Interviewer: How does an antibody grip a site where greasy valines, a methionine and a proline lie among arginines and an aspartate? That is the problem posed by ferrous iron transport protein A from Chloroflexota.

The target sequence is: MQQVVPREVADGSEQPQQSLTDLRPGACGRVTHIAAACQGSERRRLMDLGIVPGTLITVEMRSPAGNPTAYRVRGALIALRQEQARFVGVVALQEGAYNE

The starting antibody Fv is: VH: DVQLQESGPSLVKPSQTLSLTCSVTGDSISSNLWSWIRKFPGNRLEYMGYVYSKGRTEYNPSLKSRISITRDTSKNQYYLDLNSVTTEDTATYYCANEHLDYWGQGTLVTVSA VL: DIVLTQSPATLSVTPGNSVSLSCRASQSIYFLLHWYQQKSHESPRLLIKYASKSESGIPSRFSGSGSGTDFTLSINSVETEDFGMYFCQQSFTIPWTFGGGTKLEIK

Predicted structure:
């Protein structure tokens, strides 16, 4: 399992406290933001997939290693690795939706 | 730093299309989302919508039949078109970046016969 | 649409005193509430994002608190430059919406 990217900035612009990677399979979350640490082409790729504030994302399934995970975004099934998904801030829309 | 500036006519007649341009410097409009907001007389703010990657948009449902937000990445500009305006569309129109921490100066558009 | 109700509509204060401005959401918006200041003839200025995080360059006398449906902007020791309109805004659901504003004025 790949490590979560280490903190790079002390001012709170690091990865979100609650990210897409924290949702358990079957859970639904609403995107709050893409972390400021995610810049340039990586940021654009997430937005190209429709991952913007307010978007609903469902965790469809997780590979046995937990990486990548398949998400449903605006009706399309997409796979994200933890390196990408950790930058997507979310709030879970259901009780108990976060991984333990 | 990012700078945004609105431009366009200050007077539009009822039933016409209100068309505004936002010129952006200090950031590329191709990578983020870019917003239009308006402020009515009496200090009420309304979020109108945004444009983002590949020209996709999200609009306030109250405006959905009349609003179009488009962009031209080669000019680093994005645009507001609001069709079939009435006097109730008189407002100061702002463009703003994704985080709403950079706003244009605002441009007053009056809709009057 | 999520309605944000700000109170009071007008708040009169003597410089040097502290005030609190209220914003209440019609449903939970978690922490997705932001505060702006707008002075006459200026564009809105972001003060606080995500309920409690101060934007860079904002004086420390401004602070935000709350979550869910009830949010507060606090200004400790109001200065003459602080007078103007204050708006809250939610980014939880489309359309993003603003509160009706609180006018902070000199007493």
């Amino acid at each position: 399992m790949q490590q979560v990217v280490p903190r790079e900035v002390a001012d709170g612009s690091e990865q979100p406290q609650q990210s897409l990677t924290d949702l358990r399979p079957g859970a639904c979350g609403r995107v709050t933001h893409i972390a400021a640490a995610c810049q340039g082409s990586e940021r654009r790729r997430l937005m190209d997939l429709g991952i913007v504030p307010g978007t609903l994302i469902t965790v469809e399934m997780r590979s046995p290693a937990g990486n990548p995970t398949a998400y449903r975004v605006r009706g399309a099934l997409i796979a994200l690795r933890q390196e990408q998904a950790r930058f997507v801030g979310v709030v879970a829309l259901q009780e108990g939706a976060y991984n333990e | 730093d990012v700078q945004l500036q609105e431009s366009g006519p200050s007077l539009v007649k009822p039933s016409q299309t209100l068309s505004l341009t936002c010129s952006v410097t200090g950031d590329s409009i191709s990578s983020n989302l870019w917003s239009w907001i308006r402020k009515f007389p009496g200090n009420r703010l309304e979020y109108m919508g945004y444009v983002y990657s590949k020209g996709r948009t999200e609009y306030n449902p109250s405006l959905k039949s009349r609003i179009s937000i488009t962009r031209d990445t080669s000019k680093n500009q994005y645009y507001l078109d609001l069709n079939s305006v009435t006097t109730e569309d008189t407002a100061t129109y702002y463009c703003a970046n994704e985080h709403l921490d950079y706003w244009g100066q605002g441009t007053l558009v009056t809709v009057s016969a | 649409d999520i309605v944000l109700t700000q109170s009071p509509a007008t708040l009169s204060v003597t410089p040097g005193n502290s005030v609190s401005l209220s914003c209440r959401a019609s449903q939970s918006i978690y922490f997705l509430l932001h505060w702006y200041q707008q002075k006459s003839h200026e564009s809105p200025r972001l003060l606080i994002k995500y309920a409690s995080k101060s934007e860079s360059g904002i004086p420390s006398r401004f602070s935000g608190s709350g979550s869910g449906t009830d949010f507060t902007l606090s200004i400790n020791s109001v200065e003459t430059e602080d007078f103007g309109m204050y708006f809250c805004q939610q980014s939880f659901t489309i359309p993003w919406t603003f509160g009706g504003g609180t006018k902070l004025e000199i007493k």

Designer: It has to cover the nonpolar patches while giving the charges suitable partners. All structures and binding changes here are computed predictions, with none measured in a lab. HC and LC mark the antibody's heavy and light chain residues, unprefixed residues are the target's, and numbering is sequential along each chain.

Interviewer: The first trial is LC F92Q, in CDR-L3. The phenylalanine rests against R30, V91 and L93, and its backbone hydrogen-bonds to R30. What happens?

Designer: The modelled interface deteriorates sharply, and the starting design remains the running best. No reliable binding arrangement emerges. Glutamine keeps the same backbone groups, so the likely loss is the ring's nonpolar cover.

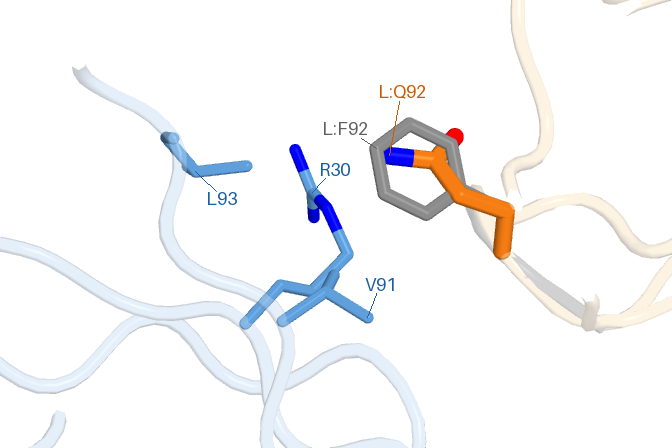
LC F92Q is overlaid on the earlier pose near R30, V91 and L93, with the old side chain gray, the new one orange and target residues blue. The close-ups each come from a single predicted structure, whose polar contacts are dashed; the description keeps to bonds found in a majority of the models.

Interviewer: Next come HC S31N, HC L33S, HC Y50D and LC F31T. The serine grazes R44 and the leucine grazes M47 and P53, while the tyrosine lies against V52 and the phenylalanine against T32 and V91.

Designer: This set comes out far behind in the prediction, without a dependable placement. Making three large, mostly nonpolar side chains smaller and more polar plausibly uncovers the hydrophobic patches, but no single mutation can be blamed.

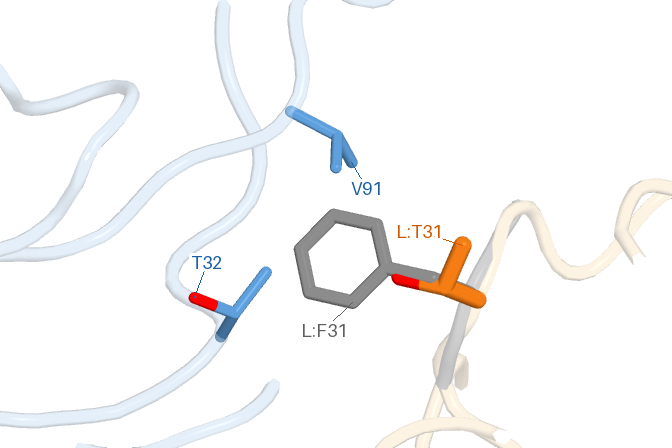
LC F31T is superimposed on the earlier pose beside T32 and V91.

Interviewer: What about HC S30A, in CDR-H1, where serine just reaches R44?

Designer: Predicted affinity is essentially unchanged, so serine stays. Alanine brushes R44 too, suggesting that the hydroxyl contributes little.

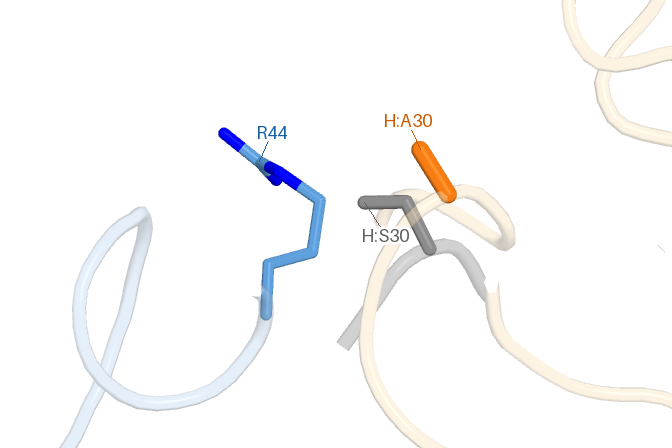
HC S30A is shown beside R44.

Interviewer: LC W96F changes the CDR-L3 ring that sits against P53. How does it fare?

Designer: The modelled interface improves, making this the running best. Phenylalanine still meets P53, and the antibody shifts on the target. Aromatic faces suit proline rings, and the smaller one may let the surrounding loops settle more comfortably.

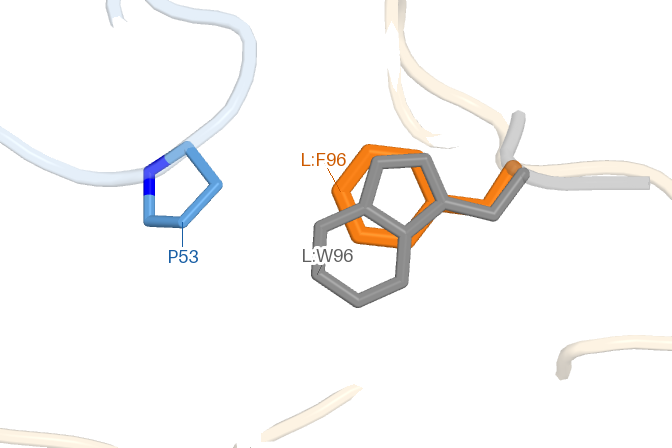
LC W96F appears next to P53.

Interviewer: And HC S30A on this new background, with the serine still skimming R44?

Designer: It comes out level in the prediction and is not kept. The binding position moves, but alanine has the same marginal contact, so little seems to depend on this swap.

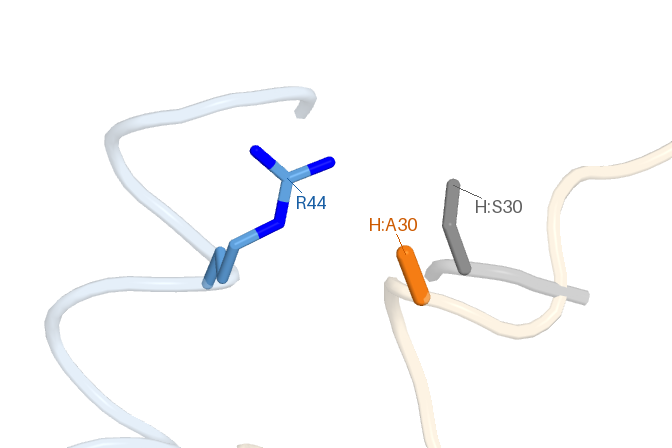
HC S30A is drawn with R44.

Interviewer: The next trial combines HC L33I, LC Y30W, LC T93V and LC F96Y. The leucine lightly touches M47, V52 and P53, the tyrosine covers V91 and L93, the threonine brushes R30, and the phenylalanine meets P53.

Designer: Predicted affinity is far lower, and the complex is too uncertain for its contacts to be read. Each swap looks conservative, but a wider ring, an added hydroxyl or altered branching could spoil a close fit. Their effects cannot be separated.

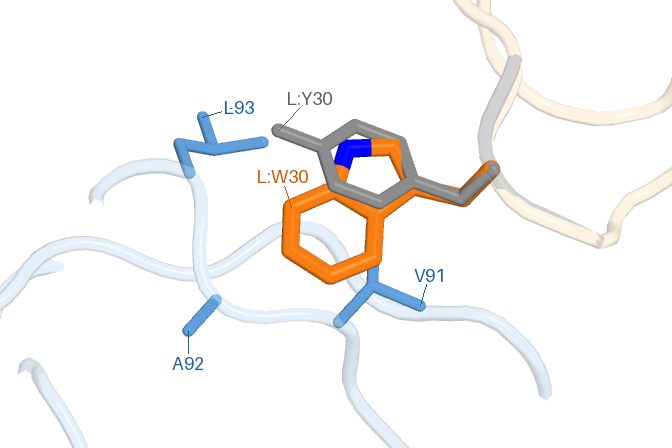
LC Y30W is laid onto the earlier pose near V91, A92 and L93.

Interviewer: Now take HC Y52W, HC S53I, HC E98W and LC Y30R. HC Y52 contacts M47 and V52, HC S53 touches M47 and hydrogen-bonds to D48, HC E98 forms a salt bridge with R43, and LC Y30 covers V91 and L93.

Designer: The modelled interface deteriorates greatly, leaving no trustworthy arrangement. Isoleucine cannot make serine's side-chain hydrogen bond, and tryptophan cannot balance arginine's charge. Those losses and the extra bulk are plausible causes, though none is isolated.

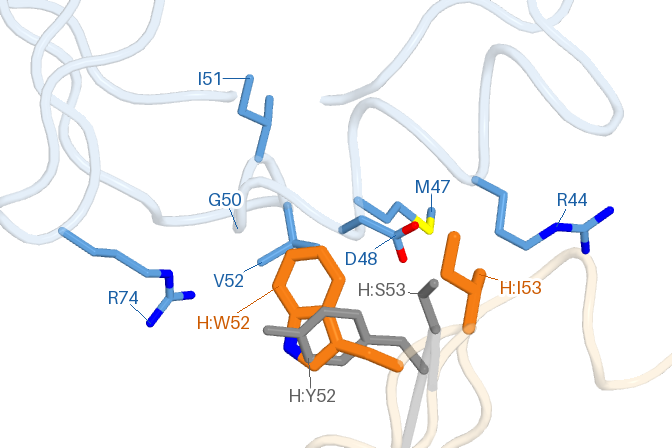
HC Y52W and HC S53I are overlaid on the earlier pose around M47, D48 and V52.

Interviewer: What does HC H99N do? That CDR-H3 histidine has only a glancing contact with R43.

Designer: Predicted affinity holds about steady, and histidine stays. The antibody repositions, and asparagine makes no lasting target contact, so the original touch is probably dispensable.

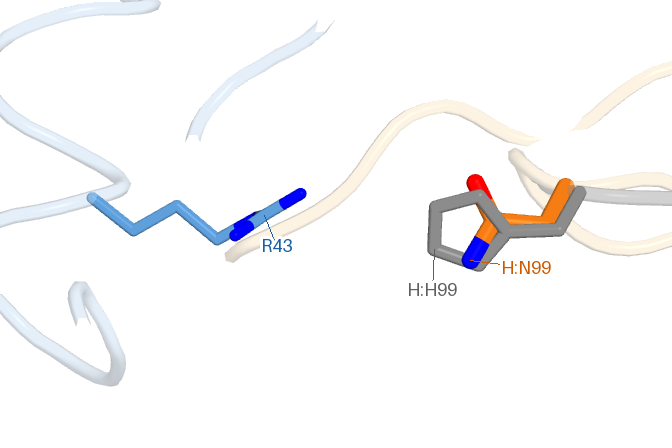
HC H99N is shown with R43.

Interviewer: LC L32V shortens a CDR-L1 side chain that presses on T32 and V91. What follows?

Designer: It comes out ahead in the prediction and becomes the running best. Valine only brushes those same residues, so the contacts alone do not explain the gain. Perhaps the shorter side chain relieves crowding.

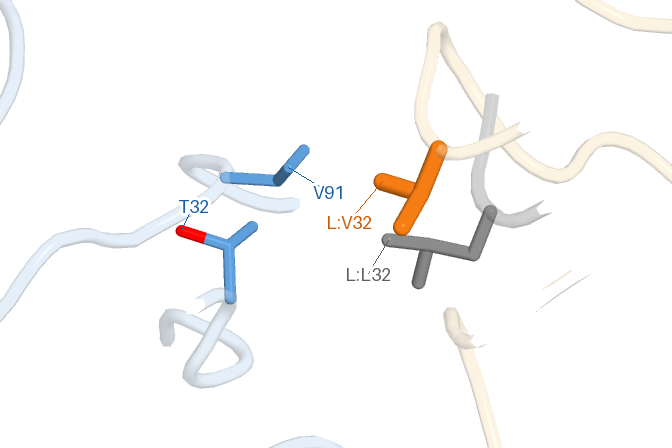
LC L32V is pictured beside T32 and V91.

Interviewer: Then come HC S31D, HC R56N, LC T93I and LC I94F. The serine hydrogen-bonds to R44. The arginine hydrogen-bonds to the backbone of D48 and lies near R74. The threonine rests on R30, and the isoleucine grazes P53.

Designer: Predicted affinity is higher, and all four mutations enter the running best. HC D31 makes a salt bridge with R44 and a backbone hydrogen bond to R43. LC I93 still rests on R30, while HC N56 and LC F94 have no persistent target contact, and LC F92 loses its backbone hydrogen bond to R30. Better charge matching is a reasonable inference, since an acid arrives beside two arginines and a positive charge leaves the vicinity of another. Still, the credit belongs to the group.

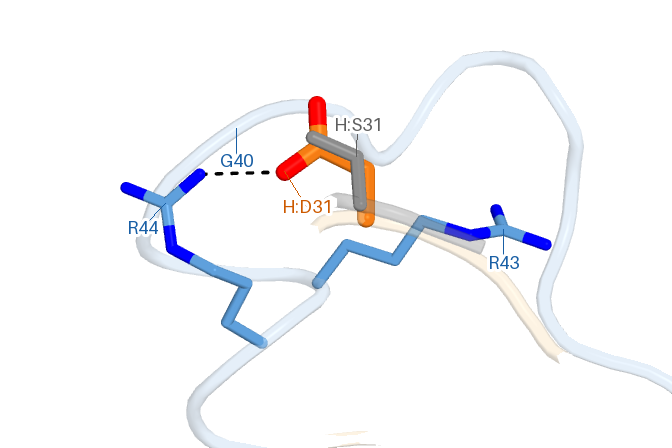
HC S31D is shown among G40, R43 and R44.

Interviewer: How about HC Y52M, HC S53Y, LC I93W and LC F96W? The tyrosine lies against M47 and V52, and the serine touches M47 and hydrogen-bonds to D48. The isoleucine meets R30, and the phenylalanine meets P53.

Designer: That variant falls far behind in the prediction, with no credible placement. Three positions grow larger, so crowding may be responsible. The set also undoes the favorable LC W96F, although that need not account for the whole drop.

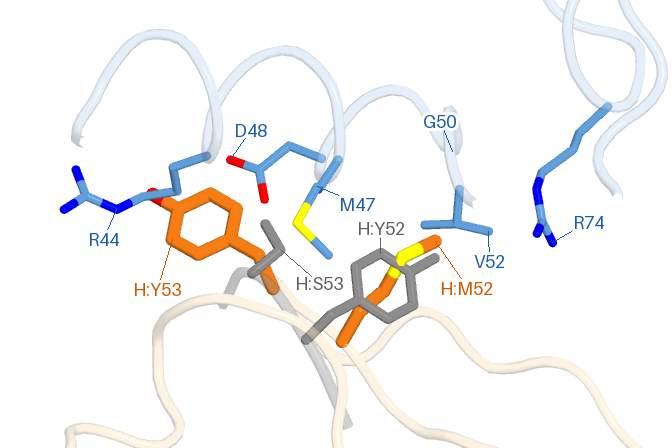
HC S53Y and HC Y52M appear near M47, D48 and V52.

Interviewer: Consider HC I29V, HC S30A, LC F31A and LC K53Q. The isoleucine has no regular target contact, and the serine skims R44. The phenylalanine now lies against P16, Q17 and V91, and the lysine against Q15.

Designer: The result is roughly a tie in the prediction, so the running best stands. HC V29 stays clear of the target, HC A30 skims R44, LC A31 loses contact, and LC Q53 just reaches Q15 and Q17. The backbone bond from HC D31 to R43 also goes, as does the packing of HC L33 against P53. These contacts may be expendable, or something else may compensate.

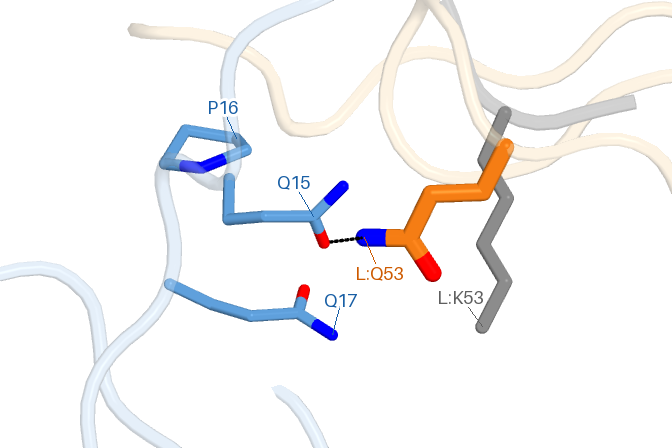
LC K53Q is drawn with Q15, P16 and Q17.

Interviewer: And HC I29V alone, at that CDR-H1 position off the contact surface?

Designer: Predicted affinity is much the same, and isoleucine is retained. Valine does not engage the target either, yet the same HC D31 and HC L33 contacts disappear. This suggests an indirect effect on loop shape, at little cost.

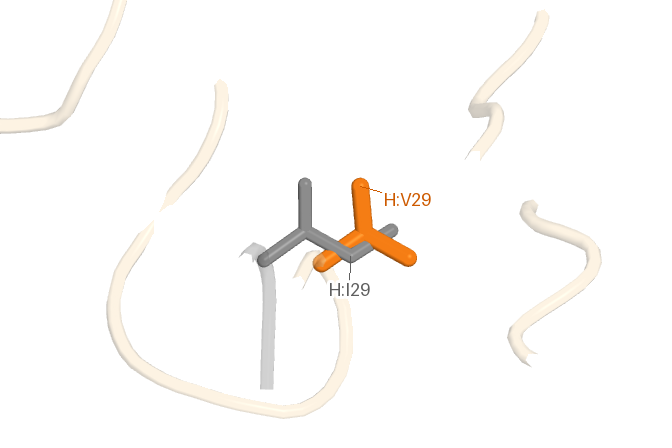
HC I29V is shown with no target residue close enough to draw.

Interviewer: Another trial joins HC S30F, HC Y52Q, LC Y30K and LC K49Q. The serine grazes R44, and HC Y52 contacts M47 and V52. LC Y30 covers V91 and L93 and hydrogen-bonds to the Q94 backbone, while the framework lysine brushes Q15.

Designer: The modelled interface deteriorates, so none is kept. In a shifted arrangement, HC F30 leans on R44, HC Q52 hydrogen-bonds to the M47 backbone, LC K30 retains only V91, and LC Q49 disengages. HC L33 gains contact with M47, while HC S53 trades M47 for R44. The new contacts may fail to repay the loss of two tyrosines from nonpolar patches.

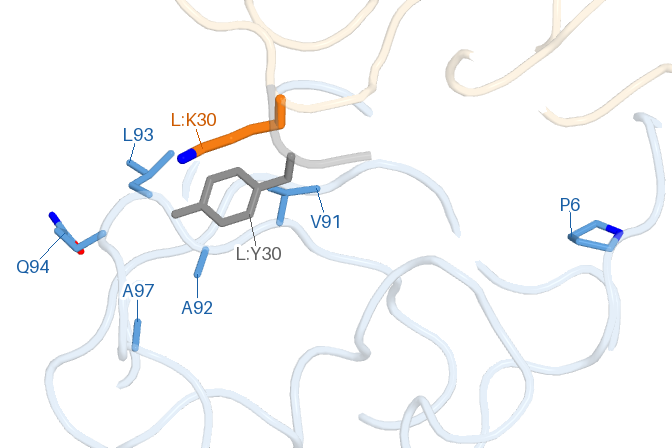
LC Y30K is pictured near V91, L93 and Q94.

Interviewer: What of LC F31L by itself, replacing the CDR-L1 ring against P16, Q17 and V91?

Designer: It runs about even in the prediction, and phenylalanine stays. Leucine manages only a light touch on P16. Together with the earlier alanine variant, this suggests that the ring is not essential on this background.

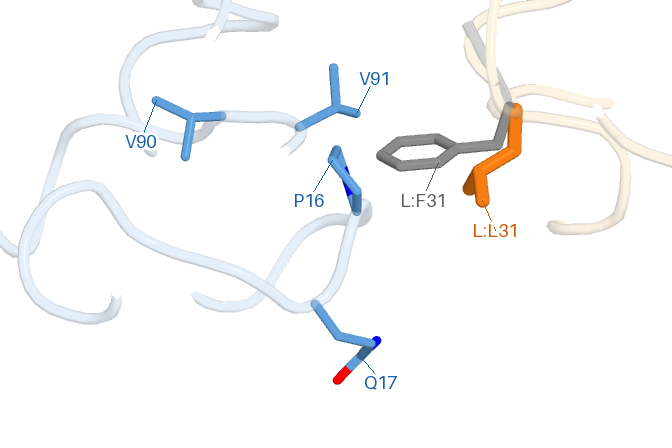
LC F31L is shown with P16, Q17, V90 and V91.

Interviewer: Suppose LC F31L comes with HC L33R, HC E58L and LC Y50H. Besides the phenylalanine's contacts, the leucine sits on V52 and P53, the glutamate forms a salt bridge with R74, and the tyrosine meets Q17.

Designer: Predicted affinity is much lower, and no convincing complex emerges. Since LC F31L is tolerated alone, suspicion falls on the other mutations or the combination. Putting a charge on a nonpolar patch and taking away the partner of R74 could both be costly.

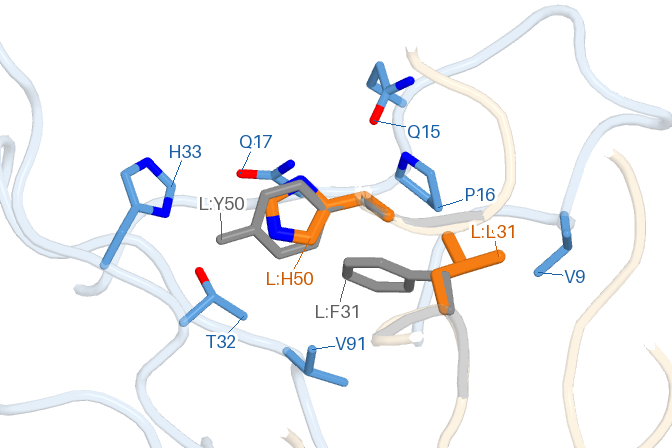
LC Y50H and LC F31L are superimposed on the earlier pose near P16, Q17, T32 and V91.

Interviewer: Which design is best overall?

Designer: The one carrying HC S31D, HC R56N, LC L32V, LC T93I, LC I94F and LC W96F, which comes out far ahead of the start in the prediction.

Its sequence is: VH: DVQLQESGPSLVKPSQTLSLTCSVTGDSISDNLWSWIRKFPGNRLEYMGYVYSKGNTEYNPSLKSRISITRDTSKNQYYLDLNSVTTEDTATYYCANEHLDYWGQGTLVTVSA VL: DIVLTQSPATLSVTPGNSVSLSCRASQSIYFVLHWYQQKSHESPRLLIKYASKSESGIPSRFSGSGSGTDFTLSINSVETEDFGMYFCQQSFIFPFTFGGGTKLEIK

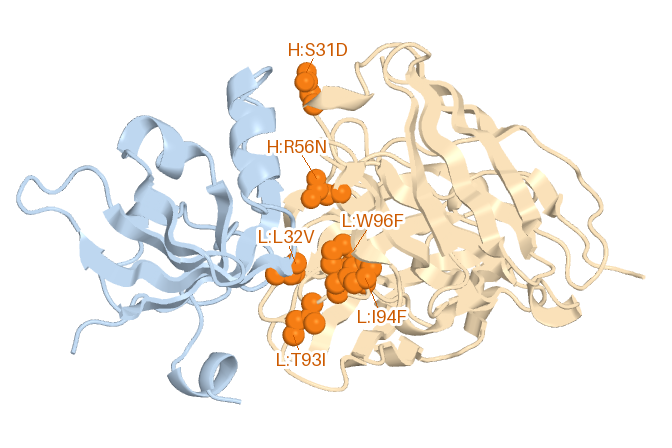
The whole final complex has the target in pale blue, the antibody in pale orange and the side chains that differ from the start as orange spheres.

Interviewer: So what does this target want from a binder?

Designer: The predictions favor acids facing its arginines: HC D31 with R44, HC E98 with R43 and HC E58 with R74. D48 takes a small hydrogen-bonding partner in HC S53 and a positive one in HC K54. The nonpolar patches are covered by HC L33 and HC Y52 around M47, V52 and P53, and by LC Y30, LC F92 and LC I93 around V91, L93 and R30. Much of this rests on modelled contacts and grouped mutations.

Single mutations give the clearest predicted preferences: phenylalanine over glutamine at LC 92, phenylalanine over tryptophan at LC 96, and valine over leucine at LC 32. HC 30, HC 99 and LC 31 tolerate some trimming. The predictions lean against making the central nonpolar contacts polar, removing the acidic partners, or enlarging several closely fitted side chains at once.